# A nanobody at the helix and loop face of a carrier domain

The target was a carrier domain-containing protein, possibly just one domain of it, with this sequence: MTSTDLAAEIHEYIVATFLDGEDGEDLTHDYDLIASGVIDSLGLVRMVSHIGRLYELPVDDLDFGPDDFRSIAAITAFIGANSRALAA

The starting binder was a 125-residue nanobody: QVQLVESGGGSVQAGGSLRLSCAASGQTGGILLMGWFRQAPGKEREGVAALLIKFGMTYYADSVKGRFTVSLDNAKNTVYLQMNSLKPEDTALYYCAAQRLSDDVSYLGPNYDYWGQGTQVTVSA

Computed backbone of the complex, before any changes:
Amino acid sequence: MTSTDLAAEIHEYIVATFLDGEDGEDLTHDYDLIASGVIDSLGLVRMVSHIGRLYELPVDDLDFGPDDFRSIAAITAFIGANSRALAA
Amino acid sequence: QVQLVESGGGSVQAGGSLRLSCAASGQTGGILLMGWFRQAPGKEREGVAALLIKFGMTYYADSVKGRFTVSLDNAKNTVYLQMNSLKPEDTALYYCAAQRLSDDVSYLGPNYDYWGQGTQVTVSA
């Protein structure tokens, strides 16, 4: 899977989960999802659980914080660097 | 397996302060959320405060906002609840709780995975 394909998957997830499926075409990959309120603190937990399971991230062993989930670009990079499912 | 041990409860007059501690031991690496709950006699257990450990974010029940502060000491695997400006209605058995990563998380909801035995806080008028 390419980073472009992964970013598109994350964009779709954000739109479906945090924007109620509304058109997210204005949502750039650098848009701050936390400061904007698109993802609140409960949403961060839901997202970490979802992507951790889907992309087999070793969340118990990973050192991460809010910056890793602040934008679509950040989330994509975090998954790409740490996914056991994508490392194959 | 995670064990939680609360301490720091006691009796204090209204307007006073107490600091509760919750020491976590065992396989704590997967704990994402730690919370404080309380139960007064004849009442349902209620969420008081929660800390999202990896993100440093906090949430408080409206009844304690501005008076209570939750914090973490990573070196000691210990979460604190600083309780200031205590009122008689804060009298309760206070529980520490911890939650592993899950799809179905609520900061002050009852679905935490691990619970301590509780520490009593009594606030006199």

The site combined a helical stretch of the target, from Ser41 to Arg53, with a loop running from Val59 toward Pro66. The nanobody met it with its three binding loops, CDR1, CDR2 and CDR3. Residues are numbered sequentially along each chain, not by an antibody scheme.

Every structure and every verdict on binding here came from computation, not measurement. Each design was made from, and compared with, the best one so far, called the template.

## CDR2 and CDR3 along the helix

The first design, Leu52Ile in CDR2, was predicted to strengthen binding. Leucine had rested against target Val45, and isoleucine kept that contact while adding Ser41, although binder Tyr107 lost its packing against that serine. The two side chains are the same size, so branching closer to the backbone probably suited this surface better. Ile52 entered the template.

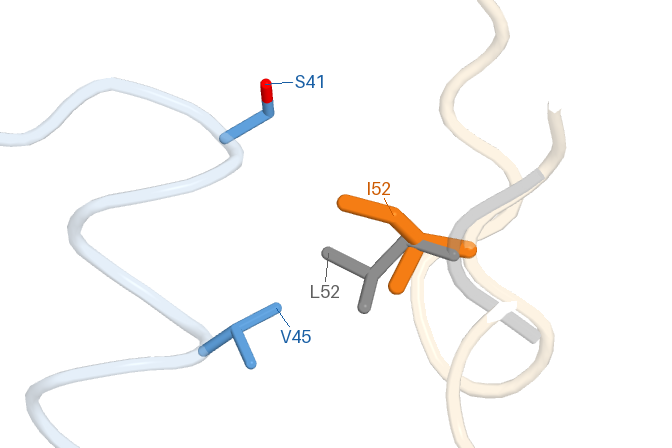
Leu52Ile beside target Ser41 and Val45, with the old side chain gray, the new one orange and target residues blue. Dashes in these pictures mark polar contacts in a single prediction; the text follows the consensus of the predictions, so the two can differ.

Met57Tyr in CDR2 and Asp103Glu in CDR3 together came out ahead in the prediction. Tyrosine covered target Ser41 and Leu44, as methionine had. Glutamate kept the salt bridge to target Arg53, hydrogen-bonded to Ser49 through its backbone, and lay against Ser49 and His50. Its extra methylene may have allowed more packing with the charge still paired, but neither replacement could be credited alone. Both were carried forward.

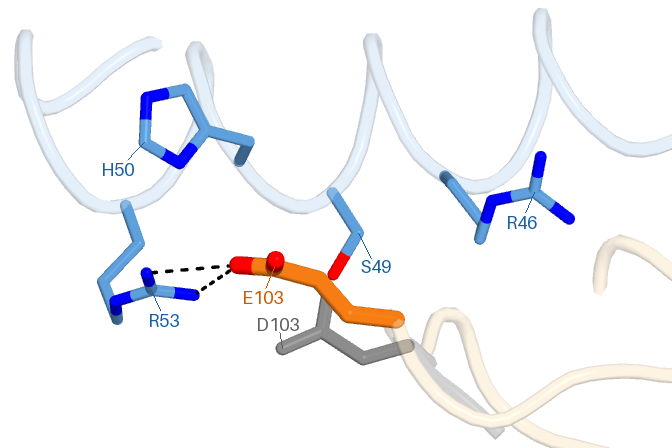
Asp103Glu with target Arg46, Ser49, His50 and Arg53.

Pairing Leu101Ile with Ser106Gly in CDR3 left predicted binding about the same. Either side chain at 101 touched target Val48, Ser49 and Val59, while position 106 only grazed Leu42. The template was kept.

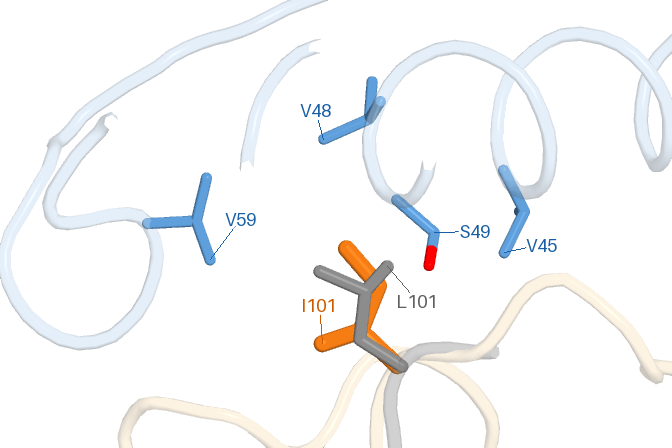
Leu101Ile among target Val45, Val48, Ser49 and Val59.

Tyr57Arg was predicted to weaken binding greatly. Tyrosine had lain over target Ser41 and Leu44, but with arginine the complex could not be modelled reliably, so no new contacts could be read. A charge beside the nonpolar leucine was plausibly costly, and the design was dropped.

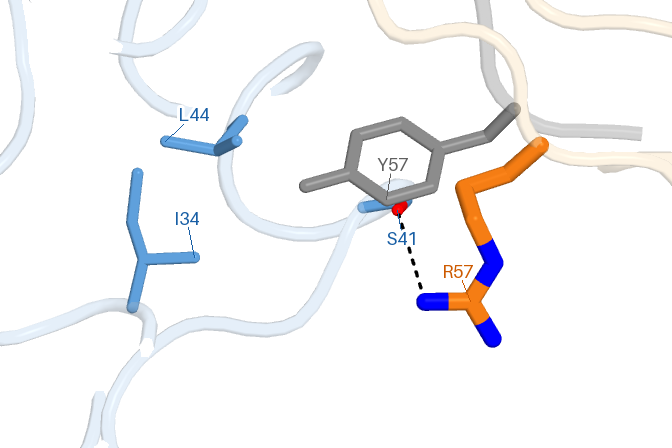
Tyr57Arg near target Ile34, Ser41 and Leu44.

## The target loop and the helix beside it

Lys54Asn in CDR2 came out level in the prediction. Lysine had hydrogen-bonded to the backbone of target Leu62, whereas asparagine bonded to the backbone of Phe64, and both leaned on Phe64. One backbone partner apparently served as well as another. Lys54 stayed.

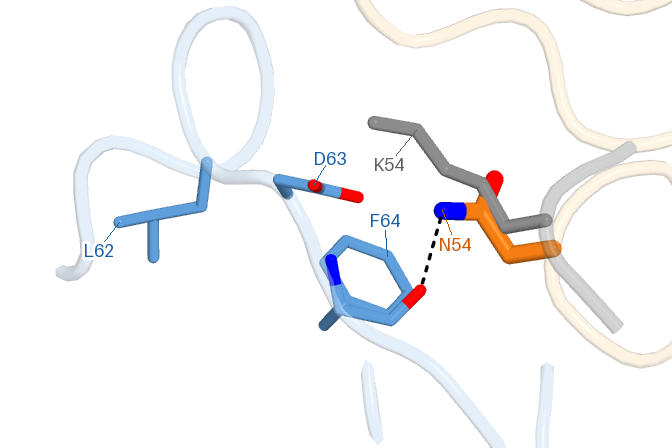
Lys54Asn beside target Leu62, Asp63 and Phe64.

The design with Ser102Asp and Glu103Gly fell behind in the prediction. Position 102 was marginal to the interface before and after. Glycine at 103, however, made no stable contact, giving up glutamate's interactions with target Ser49, His50 and Arg53. That loss was the likelier cause, though the replacements were not separated. New contacts from binder Tyr57 to Pro66 and from Leu101 to Val45 did not compensate, and the template stood.

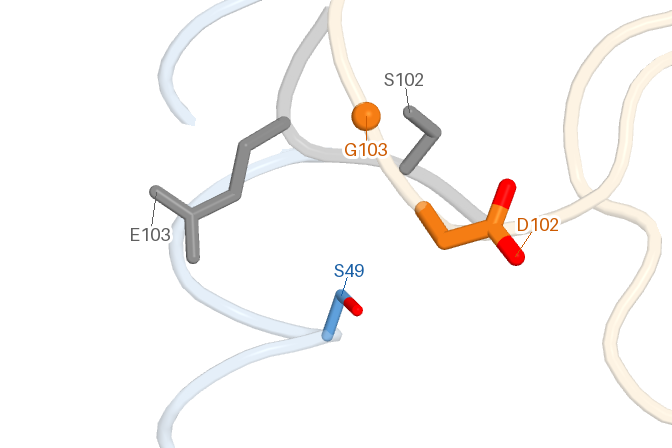
Glu103Gly and Ser102Asp near target Ser49, with the old binder laid onto the new pose.

Leu32Phe in CDR1, combined with Tyr107Met in CDR3, was predicted to weaken binding. Phenylalanine added target Val48 to leucine's contacts with Val45 and Phe64. Methionine still touched target Leu42 but lacked the hydroxyl that had bonded to Ser41. The missing bond may have outweighed the contacts gained here and elsewhere, although the pair could not settle that. Neither was kept.

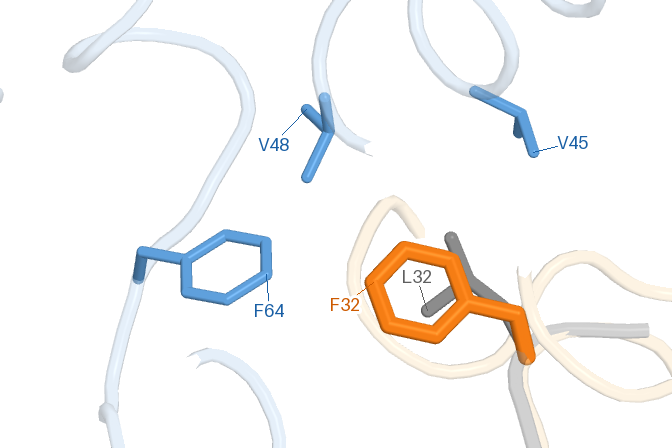
Leu32Phe among target Val45, Val48 and Phe64.

Gly29Arg in CDR1 with Lys54Met also came out behind in the prediction. Arginine gained a hydrogen bond to the backbone of target Asp60, which glycine had only brushed. Methionine lay against target Asp63 and Phe64 but could not replace lysine's bond to the Leu62 backbone. Since asparagine had been tolerated, position 54 may have needed a hydrogen-bond donor. The pair was discarded.

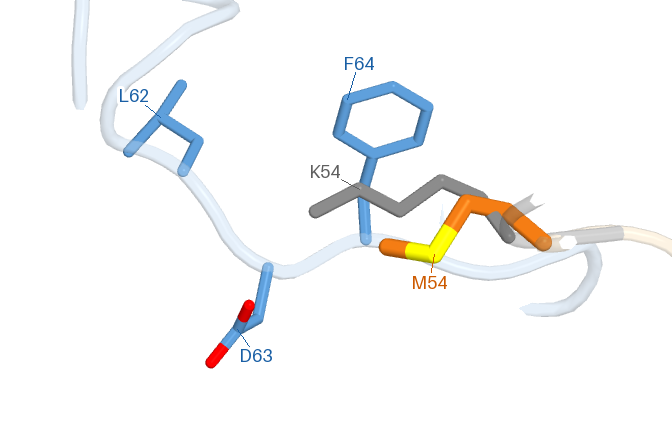
Lys54Met beside target Leu62, Asp63 and Phe64.

Gly30Glu in CDR1 and Ser106Thr made little difference to predicted binding. Glycine's backbone hydrogen bond to target Asp60 gave way to a glancing contact, and threonine, like serine, scarcely reached Leu42. Elsewhere, binder Leu32 gained contact with Val48 while Glu103 lost packing against Ser49. The template was unchanged.

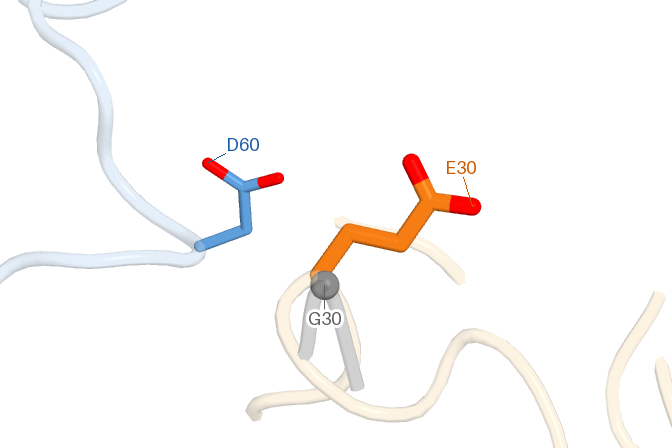
Gly30Glu near target Asp60.

## Around target Ser41, Leu42 and Val45

Tyr57Asp with Ser102Ile came out far behind in the prediction and was rejected. No dependable binding geometry emerged to compare with tyrosine's cover of target Ser41 and Leu44, or serine's faint contacts along the helix. Isoleucine may have contributed, but the similar result with arginine suggested that position 57 tolerated neither charge.

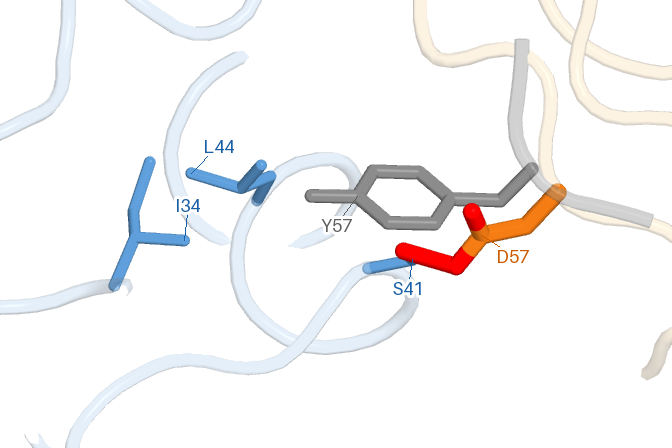
Tyr57Asp near target Ile34, Ser41 and Leu44.

Val105Tyr in CDR3 was predicted to weaken binding sharply. Both residues touched target Leu42 and Val45, so the contacts did not explain the result. Perhaps the ring was too bulky for a space that suited valine, which was retained.

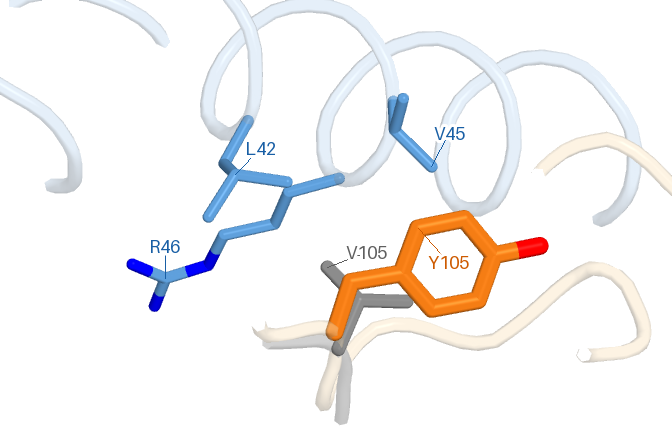
Val105Tyr against target Leu42, Val45 and Arg46.

Predicted binding weakened with Ile52Thr and Tyr107Trp. The smaller, more polar threonine kept target Val45 but lost Ser41. Tryptophan lost tyrosine's hydrogen bond to Ser41 and hardly met Leu42. Binder Tyr59 picked up both of those contacts, while Glu103 lost its backbone bond to Ser49. Either replacement could have been responsible, and neither was adopted.

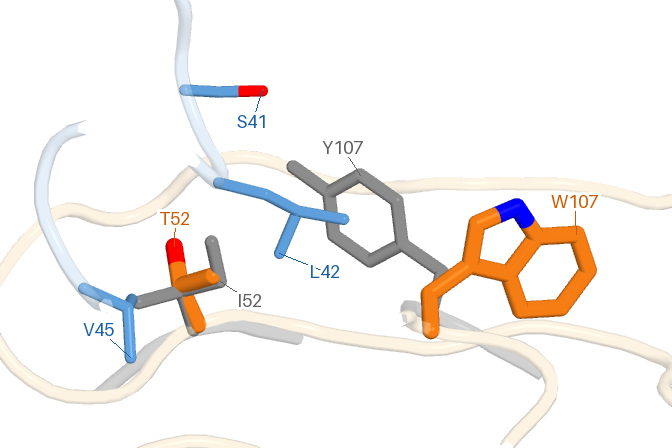
Ile52Thr and Tyr107Trp with target Ser41, Leu42 and Val45.

## CDR1 and the edges of the site

Leu32Trp came out ahead in the prediction. Leucine had touched target Val45 and Phe64; tryptophan also reached Val48 and Val59 and hydrogen-bonded to Asp60. Its broad ring, which carries an NH donor that phenylalanine lacks, seemed suited to bridging the helix and loop. Neighbouring contacts shifted too: binder Glu103 gained a hydrogen bond to His50, Tyr57 traded Leu44 for Pro66, Phe55 traded Phe69 for Val45, and Leu101 lost Val48. This design became the template.

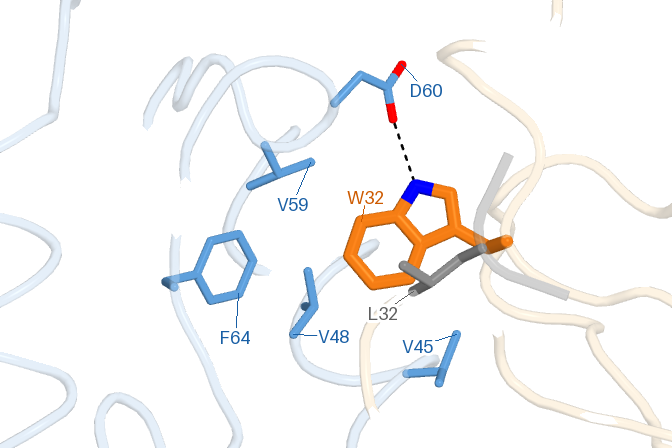
Leu32Trp with target Val45, Val48, Val59, Asp60 and Phe64.

Asp104Gln in CDR3 had no clear effect on predicted binding and was not kept. Both side chains only skimmed target Arg46, so removing the charge probably cost no useful pairing.

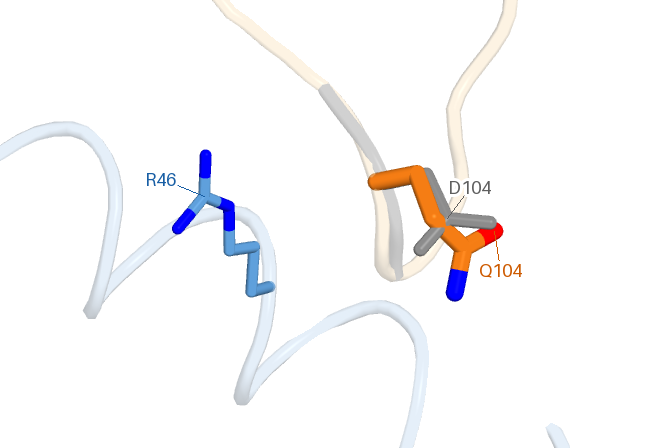
Asp104Gln near target Arg46.

With Gly30Lys, the prediction again stayed level. Lysine, like glycine in this template, made only slight contact with target Asp60 and formed no salt bridge. Binder Trp32 lost its contact with Val45. Gly30 remained.

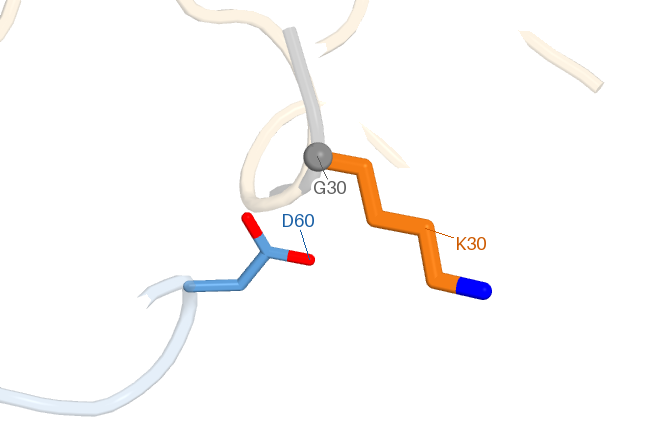
Gly30Lys near target Asp60.

Combining Gly30Lys with Lys54Arg neither strengthened nor weakened predicted binding appreciably. Position 30 stayed peripheral. Arginine exchanged lysine's contacts with target Leu62 and Phe64 for a hydrogen bond to the Val59 backbone, again consistent with a donor sufficing at 54. Binder Trp32 lost Val45 and Tyr57 lost Pro66. The template was retained.

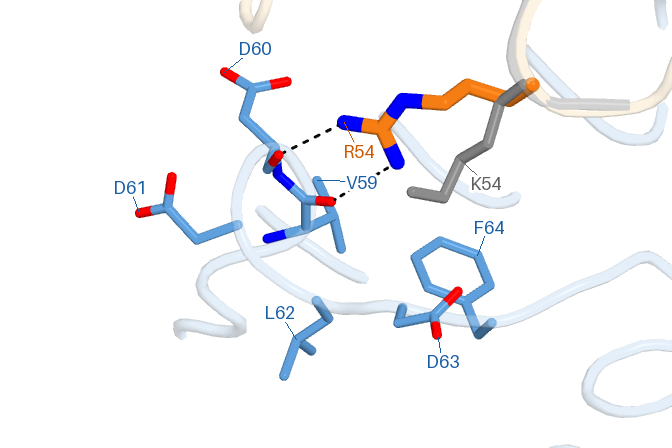
Lys54Arg along the target loop from Val59 to Phe64.

Gly29Arg alone came out about even in the prediction and was not adopted. Where glycine had brushed target Asp60, arginine lay against Asp61 and formed a salt bridge. Exposed ion pairs often gain little because water competes for both partners. The result also pointed toward Lys54Met as the liability in the earlier pairing, although the template had since changed.

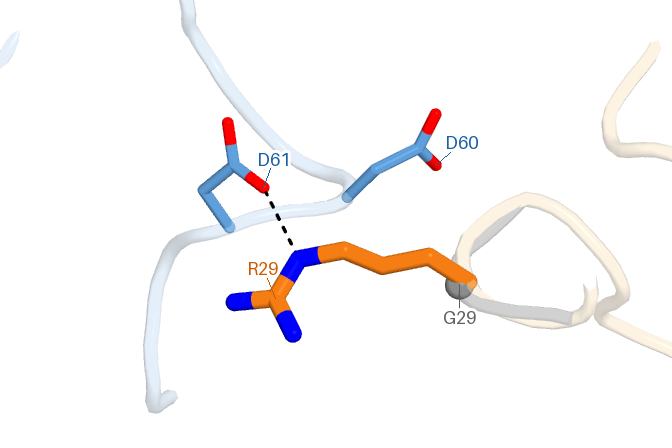
Gly29Arg near target Asp60 and Asp61.

## The whole interface

The best design carried Leu32Trp, Leu52Ile, Met57Tyr and Asp103Glu. It came out far ahead of the starting nanobody in the prediction, with a confidently modelled interface.

Its sequence was: QVQLVESGGGSVQAGGSLRLSCAASGQTGGIWLMGWFRQAPGKEREGVAALIIKFGYTYYADSVKGRFTVSLDNAKNTVYLQMNSLKPEDTALYYCAAQRLSEDVSYLGPNYDYWGQGTQVTVSA

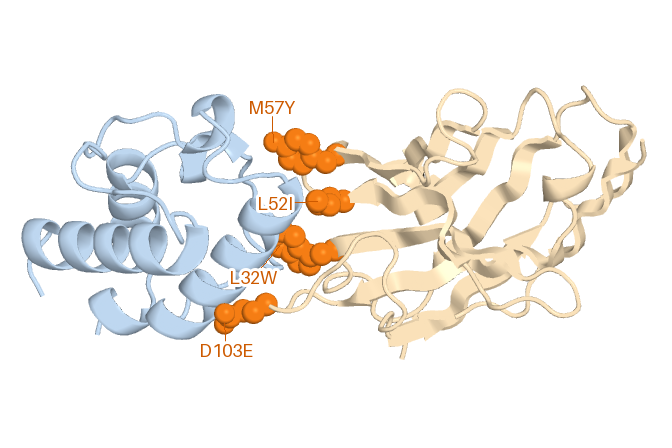
The final complex, with the target pale blue, the binder pale orange and side chains that differ from the start as orange spheres.

The predictions favored nonpolar cover for target Val45 and its neighbours: tryptophan at binder position 32 spanning helix and loop, isoleucine at 52, and compact valine at 105. Leucine or isoleucine served at 101. Binder Phe55, never varied, covered target Leu44 and the stretch from Phe64 to Pro66.

Around that core, the favored design had an uncharged residue at 57, a donor at 54 facing the target loop's backbone, glutamate at 103 paired with target Arg53, and Tyr107 bonded to target Ser41. Support for the last two came only from paired replacements.

The predictions argued against charge at 57, a bulky ring at 105, and giving up the polar contacts at 54, 103 or 107. Replacements at the peripheral positions 29, 30, 104 and 106 offered no predicted gain.